The target is the catalytic chain of ferredoxin-thioredoxin reductase: MRKFSETYAKNTDTYFCADLSITAVVIEGLAKHKDELGAPLCPCRHYEDKKAEVAAAYWNCPCVPMRERKECHCMLFLTPENDFAGDKQEISAEEIRSTTNQYV

The starting antibody Fv, numbered sequentially along each chain: VH: QVQLVESGGGVVQPGRSLRLSCAASGFTIGDANMHWVRQAPGKGLEWVAVIFAGTDLTYSVDSVKGRFTISRDNSKNTLFLQMNSLRAEDTAVYYCAKLKLRKRRDNGMGVWGQGTTVTVSS VL: QSVLTQPPSVSAAPGQKVTISCSGSSSNIRIFGASWYQQLPGTAPKLLIYDSSERASGIPDRFSGSKSGTSTTLGITGLQTGDEADYYCGTPDVSLRQVVFGGGTKLTVL

Predicted complex (target, then binder):
């Protein structure tokens, strides 16, 4: 999910959060959903039936609101004008590991 | 000249709804992050909600989630706050604002309206 | 219970200097710094400082701002009776996904 997120941010002119710990947690959540459900279902929402939502594909990252309106409620892909946006479109595997190990 | 003018305030009973409007002039509202900020009588400023430039992404303070909706109509250059299920603690002067929070690619300076008063009482 | 902490009041004589602190956290001020707003009695707030140290257009250079760690400071020199107002700091907070304000500081010019 890390390389996908970096590529998508660059292709859409969006940026990761100014706090990369948010970015790391969301990327880990997407990876867990991909492993458990077979698709990168948005980790920031409550679902009654996750398998049904995966099949509908609406909330699979990049979700329909993000693809159509640049609307990412996870703060993973932020427009440059967003006050929460940082200056980076890249995050290392080590940055993800160190952040998620800290919050284990 | 850059100006924001709020309207739609009034006195209402708890549980009722109001819709606030904020007419912008001198800049294009869709190009700015637009906020609602409220101030209860004798109290400090409390941020309420934002709608971001170039998108319909919004955030709001927890106490109003599910009750208040920020929106805009770019054709009328107008920001809105739909306030449902009003409570006594929502009593305040409501300001619309273009907050300048970061140095980033935001053009122009911050501006505040003069506010509109909402009173929720029996 | 403001997320950002400011002293409730400060005072000084005309011509003197005052500072107003704003204490935040690693989820807000450390990342973003803060903006400062002046609210004169009976009026809407007005932007003084953004991004911790940048003066808004038309703000005289006797108003200044700085950031250190999780805190910001508004400095006002050459105090005038017209500076008597409430002053607020504000900043984005990533943990809350909100903008937060300090509780405000009442400046009295004696």
């Amino acid at each position: 999910m890390r390389k996908f997120s970096e590529t998508y941010a660059k292709n859409t002119d969006t940026y990761f959060c100014a706090d990369l710990s948010i970015t790391a947690v969301v990327i880990e959540g997407l990876a867990k959903h991909k492993d458990e459900l077979g698709a990168p279902l948005c980790p920031c929402r409550h679902y009654e039936d996750k398998k049904a939502e995966v099949a509908a594909a609406y909330w699979n990252c990049p979700c329909v609101p993000m693809r159509e309106r640049k609307e990412c409620h996870c703060m993973l892909f932020l427009t440059p004008e967003n006050d929460f946006a940082g200056d980076k479109q890249e995050i290392s595997a080590e940055e993800i590991r160190s952040t998620t190990n800290q919050y284990v | 000249q850059v100006q924001l003018v709020e309207s739609g305030g009034g006195v209402v009973q708890p549980g009722r709804s109001l819709r606030l409007s904020c007419a912008a002039s001198g800049f294009t509202i869709g190009d700015a992050n637009m906020h609602w900020v409220r101030q209860a009588p004798g109290k400090g400023l409390e941020w309420v909600a934002v709608i971001f430039a170039g998108t319909d992404l919004t955030y709001s303070v927890d106490s109003v989630k599910g009750r208040f909706t920020i929106s805009r109509d770019n054709s009328k250059n107008t920001l809105f706050l739909q306030m449902n299920s009003l409570r006594a603690e929502d009593t305040a002067v409501y300001y619309c604002a273009k907050l300048k929070l970061r140095k980033r690619r935001d053009n122009g300076m911050g501006v505040w309206g003069q506010g509109t008063t909402v009173t929720v009482s029996s | 219970q403001s997320v950002l902490t400011q002293p409730p009041s400060v005072s000084a004589a005309p011509g003197q200097k005052v500072t107003i602190s704003c204490s935040g956290s690693s989820s807000n001020i450390r990342i973003f710094g803060a903006s400062w707003y002046q609210q004169l009695p009976g009026t809407a707030p007005k932007l003084l400082i953004y991004d911790s140290s940048e003066r808004a257009s038309g703000i005289p250079d006797r108003f200044s701002g700085s950031k250190s760690g999780t805190s910001t400071t508004l400095g006002i020199t050459g105090l005038q009776t017209g500076d008597e107002a409430d002053y607020y700091c504000g900043t984005p907070d990533v943990s809350l996904r909100q903008v937060v304000f300090g509780g405000g500081t009442k400046l009295t010019v004696l």

All structures and binding effects here are computed rather than measured, and may be mistaken.

The first variant combines VH T55R with VL Q98Y. The threonine hydrogen-bonds to the backbone of target R69 and K70, while the glutamine grazes target F84. Our model suggests that the pair hinders recognition of the target. No reliable pose emerges, so the cost cannot be traced to either larger side chain.

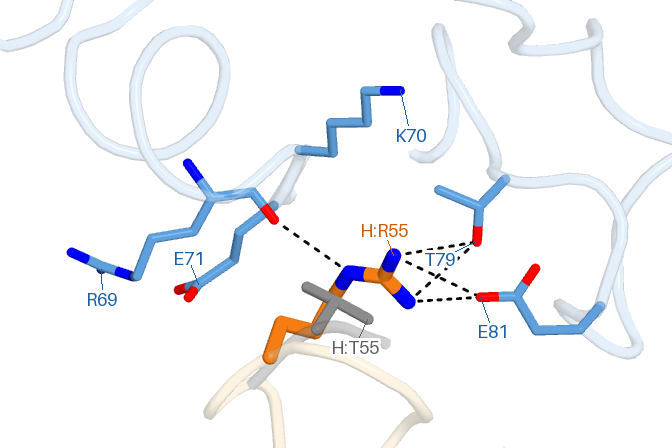
VH T55R near target R69, K70 and E71, with the old side chain gray, the new one orange and target residues blue. Only one of the repeated predictions is pictured each time, with dashes for its possible hydrogen bonds; the text goes by what most predictions agree on, which may be fewer bonds.

VL I31R replaces an isoleucine that rests against target A18 and D19. Following this mutation, predicted binding is reduced. The arginine forms a salt bridge with D19 but leaves A18, and VH T55 loses its bond to target R69. Pairing charges here is apparently not enough to justify a long, flexible side chain.

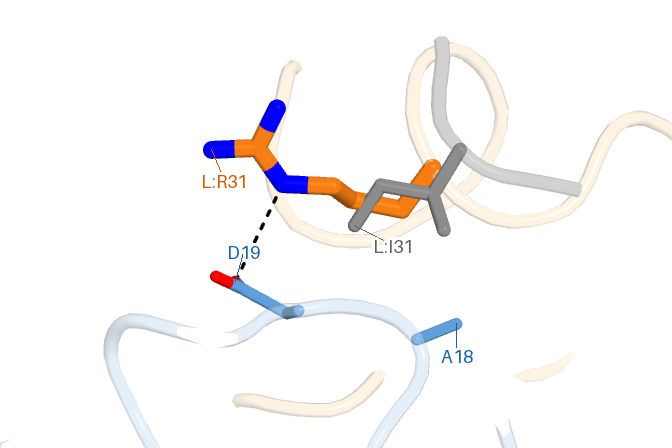
VL I31R beside target A18 and D19.

VH T55D with VL V94A alters the threonine bonded to target R69 and K70 and a valine lying against target D19 and F84. In this variant, the modelled interaction is weakened. The new contacts are uncertain, although an aspartate near target E71 could suffer repulsion.

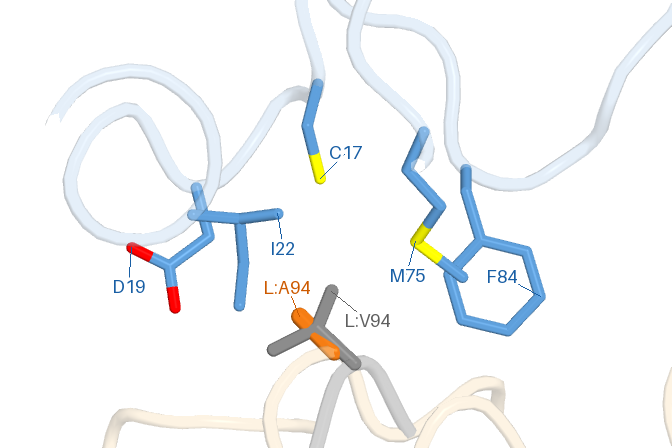
VL V94A near target D19, I22 and F84.

VH L57K/Y59M/R102H comes together with VL Q98L. On the target, VH L57 touches E71 and H73, VH Y59 touches M75 and F84, VH R102 bonds to the backbone of D83 and A85, and VL Q98 brushes F84. In silico, affinity declines sharply relative to the running best. The complex cannot be placed with confidence, perhaps because so many contacts are disturbed at once.

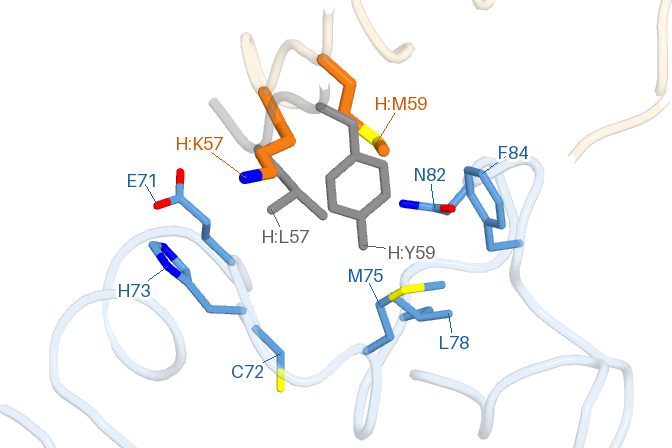
VH L57K/Y59M near target E71, H73, M75 and F84.

VL Q98A, alone, trims the glutamine at the edge of target F84. The bottom line is that predicted binding is essentially unaffected, and the starting design remains the running best. Alanine makes the same marginal contact, which suggests that the glutamine's amide contributes little.

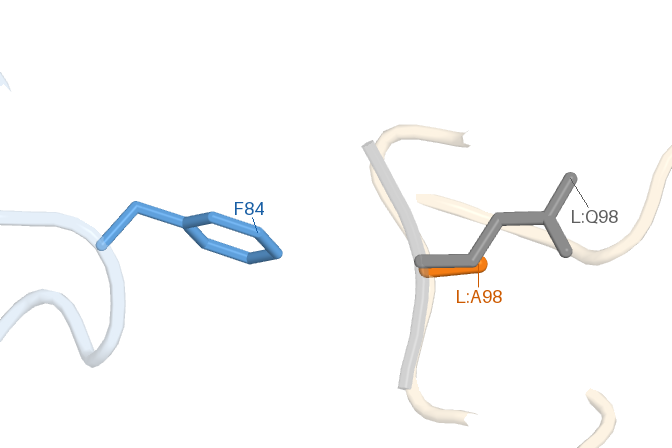
VL Q98A beside target F84.

VH L57I/R102K makes conservative exchanges at the leucine against target E71 and H73 and the arginine bonded to target D83 and A85. Our model suggests that they severely hinder recognition. There is no dependable structure to inspect, but preserving hydrophobicity and charge seems insufficient when side-chain shape changes.

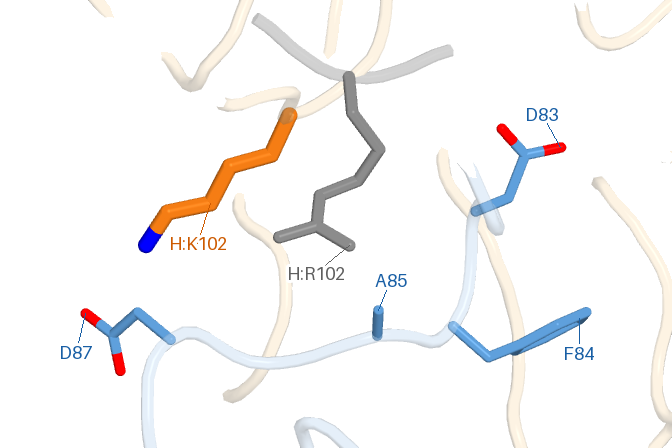
VH R102K near target D83, F84 and A85.

VL I31N puts a small amide in place of the isoleucine on target A18 and D19. Following this mutation, predicted binding is enhanced, and the variant becomes the running best. The asparagine stays against D19, while VL F32 gains contact with target D19 and VL V94 with target I22. A compact polar residue may suit this acidic spot and let its neighbours settle closer.

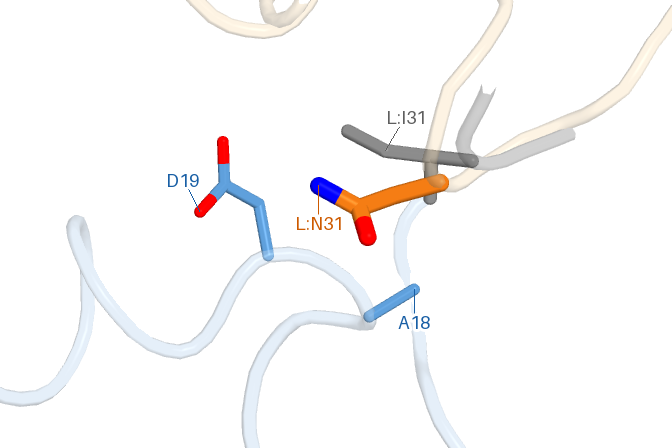
VL I31N beside target A18 and D19.

VH L57K with VL N31R changes the leucine touching target E71 and the new asparagine touching target D19. In this variant, the computed interaction is greatly weakened. No trustworthy pose shows why, although the result agrees with arginine's earlier showing at VL 31.

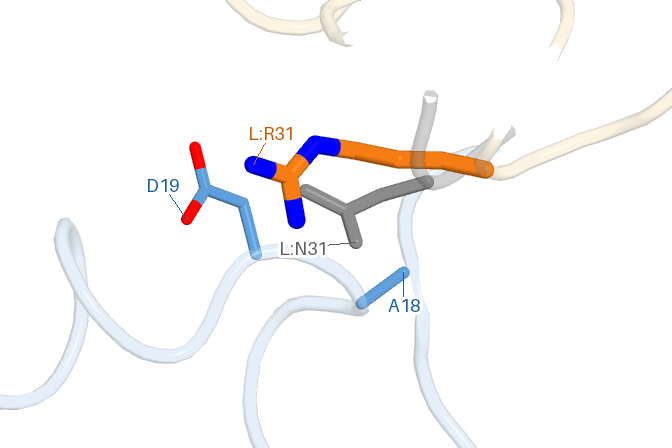
VL N31R beside target A18 and D19.

VH Y59R/R102K replaces the tyrosine lying on target M75 and F84 and the arginine holding the target backbone at D83 and A85. In silico, affinity falls below that of the running best. VH R59 finds no lasting partner and VH K102 only skims A85, although VH N33 and H35 gain hydrogen bonds to D83. These probably fail to repay the lost aromatic packing and backbone bonds.

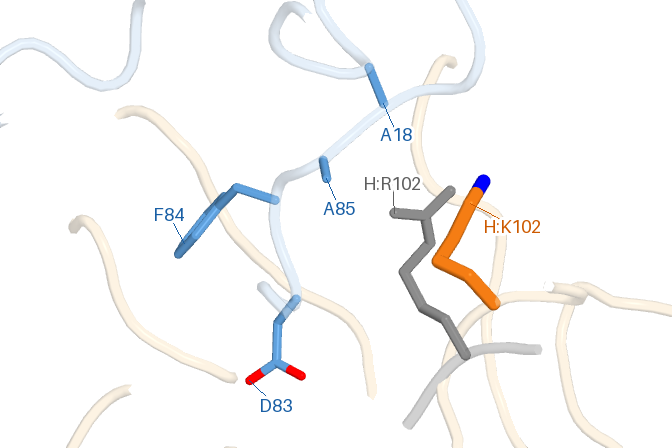
VH R102K near target D83, F84 and A85.

VH F52H with VL P92L alters a phenylalanine against target N82 and F84 and a proline against target D83 and F84. On balance, predicted binding is about the same, and the pair is not kept. The histidine retains only N82, whereas the leucine keeps both of the proline's partners. VH N33 gains a bond to target D83 as VH T55, L101 and R102 lose contacts, so opposing effects may cancel.

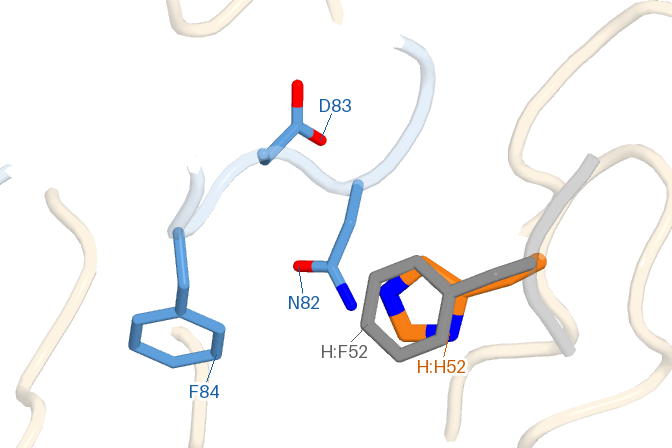
VH F52H near target N82, D83 and F84.

VH L101F with VL N31S enlarges a leucine on target D83 and shortens the asparagine on target D19. Our model suggests that the combination impairs recognition. Both new residues keep those partners, and the serine adds target A18. Among other shifts, VH R102 loses its bond to the D83 backbone and VH A53 leaves target E81, so the cost may arise away from the mutated sites.

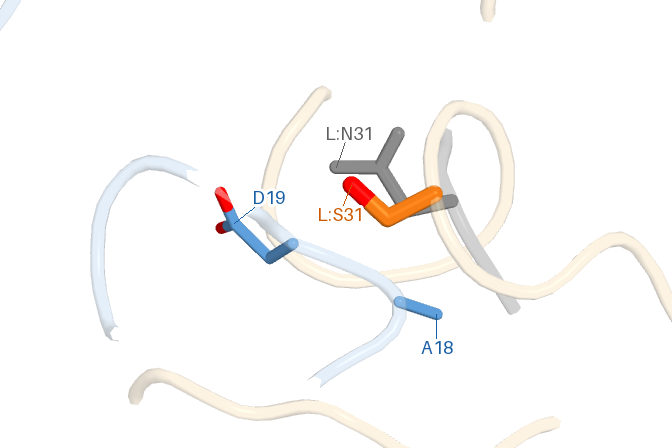
VL N31S beside target A18 and D19.

VH R102K now appears alone, at the arginine bonded to the backbone of target D83 and A85. Following this mutation, computed binding is reduced. Lysine still touches D83 but bonds only to A85, and VH R104 loses a salt bridge to target D87. Since the charge is unchanged, arginine's advantage probably lies in its guanidinium group, which can donate hydrogen bonds to separate carbonyls across a broad, flat edge.

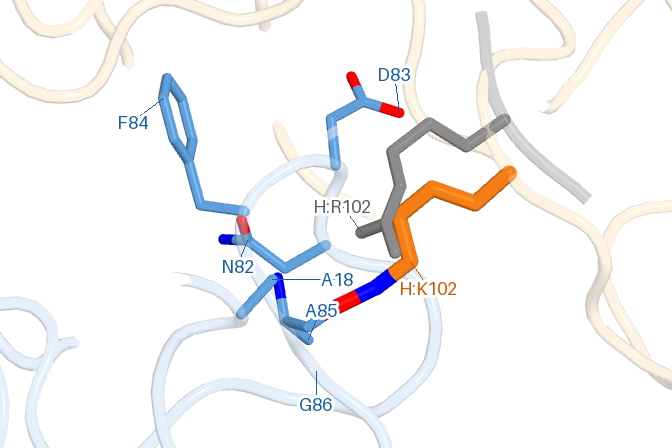
VH R102K near target N82, D83, F84 and A85.

VH N33E with VL R97F replaces an asparagine bonded to the backbone of target E81 and an arginine that bonds to the backbone of target H73 and leans on M75. In this variant, the predicted interaction is much weaker. The pose is unresolved, but neither new side chain ordinarily donates a hydrogen bond, and glutamate may be repelled by target E81 and D83.

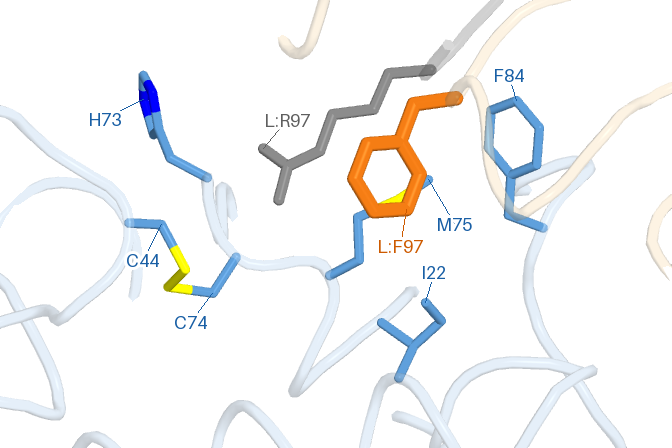
VL R97F near target H73, C74 and M75.

VH R104F is paired with VL P92M. The arginine bonds to the backbone of target P80 and G86, touches A85 and forms a salt bridge with D87; the proline meets target D83 and F84. In silico, affinity declines relative to the running best. Methionine preserves the proline's contacts, while phenylalanine merely rests on G86 and D87. The lost polar bonds are a plausible cause, though neither mutation is tested alone.

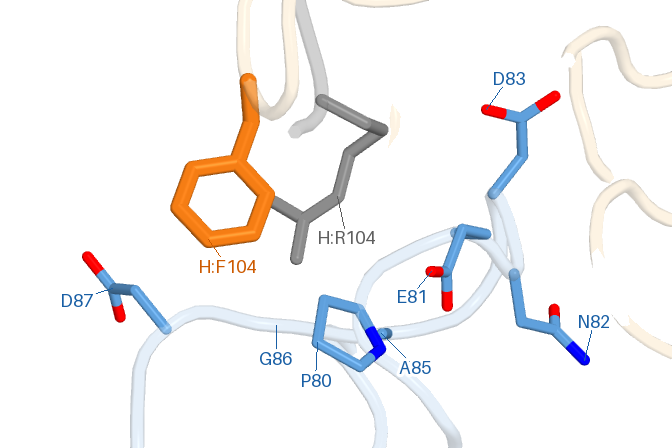
VH R104F near target P80, G86 and D87.

VH R105H with VL N31T changes an arginine that touches target P80 and pairs with target D13, plus the asparagine on target D19. The net prediction is poorer binding. Histidine makes no persistent contact, and threonine touches target A18 and D19. VH R104 also loses its salt bridge and VL F32 its contact with D19, so either mutation could be responsible.

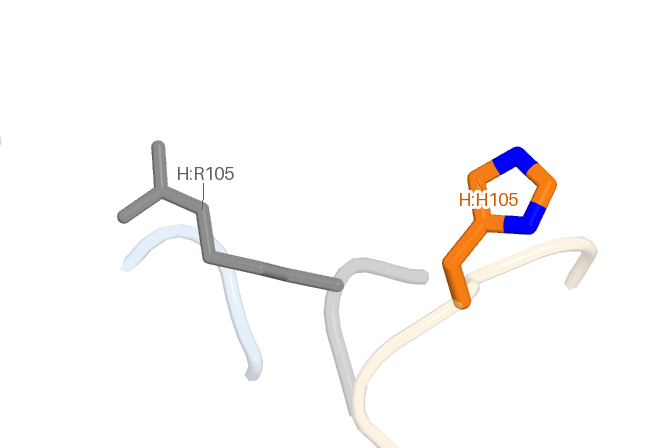
VH R105H, with the old binder laid onto the new pose.

VL P92L/V94A replaces the proline on target D83 and F84 and the valine among target D19, I22, M75 and F84. Our model suggests that the pair enhances recognition, and it joins VL I31N in the running best. Leucine keeps the proline's partners, and alanine gives up only M75. Elsewhere, VH N33 bonds to target D83 and VH T55 and D56 engage target E71, while the VH T55 bond to target R69 and contacts from VH A53 and L101 lapse. Each mutation has appeared with another partner without benefit, so enlarging one side chain while shrinking the other may help the Fv reseat itself.

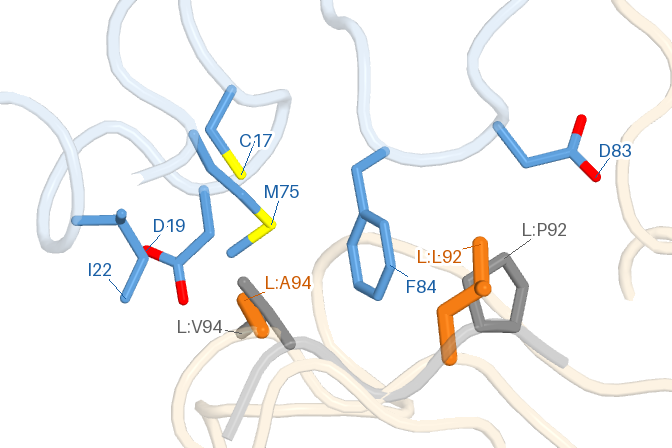
VL P92L/V94A near target D19, I22, D83 and F84.

VH G54K/D56S is combined with VL R97K/Q98A. The glycine has no stable contact, and the aspartate makes a backbone hydrogen bond to target E71 while holding a like charge close to it. The arginine engages target H73 and M75, and the glutamine grazes target F84. Following these mutations, predicted binding is enhanced, and all four are kept. VH K54 forms a salt bridge with target E81, VH S56 keeps the backbone bond without the charge, and both VL residues preserve their predecessors' contacts. Better charge matching in CDR-H2 is the likeliest explanation, although no single mutation can be credited.

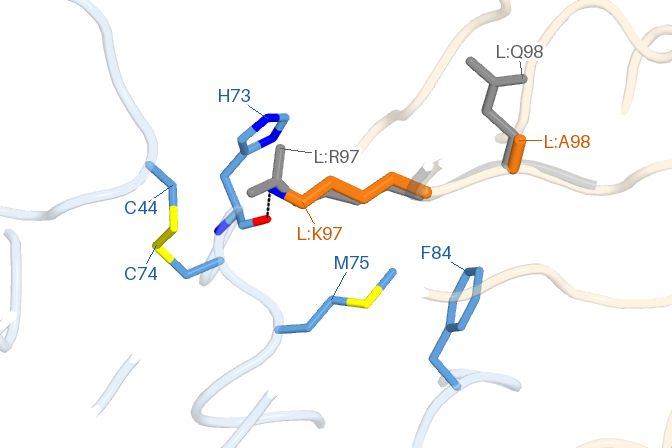
VL R97K/Q98A near target H73, M75 and F84.

The best design overall carries VH G54K/D56S and VL I31N/P92L/V94A/R97K/Q98A, and is predicted to bind far better than the start: VH: QVQLVESGGGVVQPGRSLRLSCAASGFTIGDANMHWVRQAPGKGLEWVAVIFAKTSLTYSVDSVKGRFTISRDNSKNTLFLQMNSLRAEDTAVYYCAKLKLRKRRDNGMGVWGQGTTVTVSS VL: QSVLTQPPSVSAAPGQKVTISCSGSSSNIRNFGASWYQQLPGTAPKLLIYDSSERASGIPDRFSGSKSGTSTTLGITGLQTGDEADYYCGTLDASLKAVVFGGGTKLTVL

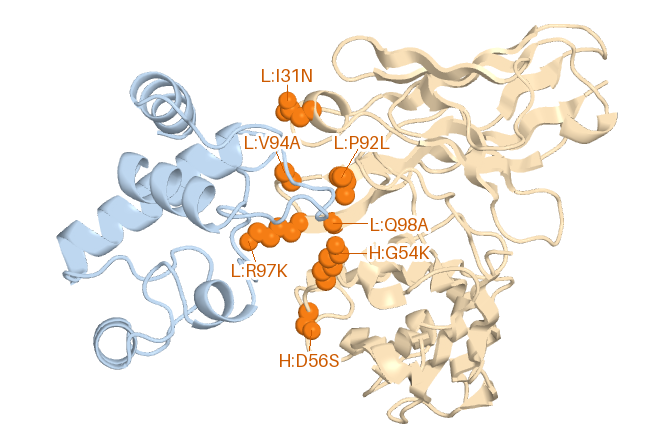
The final complex, with the target pale blue, the binder pale orange and side chains that differ from the start as orange spheres.

The predictions favor a binder that surrounds target F84 with aromatic and aliphatic side chains, here VH F52 and Y59 and VL F32, L92 and A94, with VH L57 covering target E71 and H73. Around this patch, they favor hydrogen-bond donors facing the target backbone: asparagine at VH 33, arginine at VH 102 and 104, and lysine or arginine at VL 97. The evidence is most direct at VH 102, where even lysine falls short.

Near the target's acids, the preference depends on position. The favored design offers a neutral asparagine at VL 31 to target D19, a lysine at VH 54 to target E81, and an uncharged serine at VH 56 to target E71. Positive charge is no general remedy, since variants with arginine at VL 31, VH 55 or VH 59, or lysine at VH 57, all fare worse in the model. On the less certain evidence of combined mutations, the predictions also discourage acids at VH 33 and 55, and phenylalanine in place of arginines that bond to the target backbone.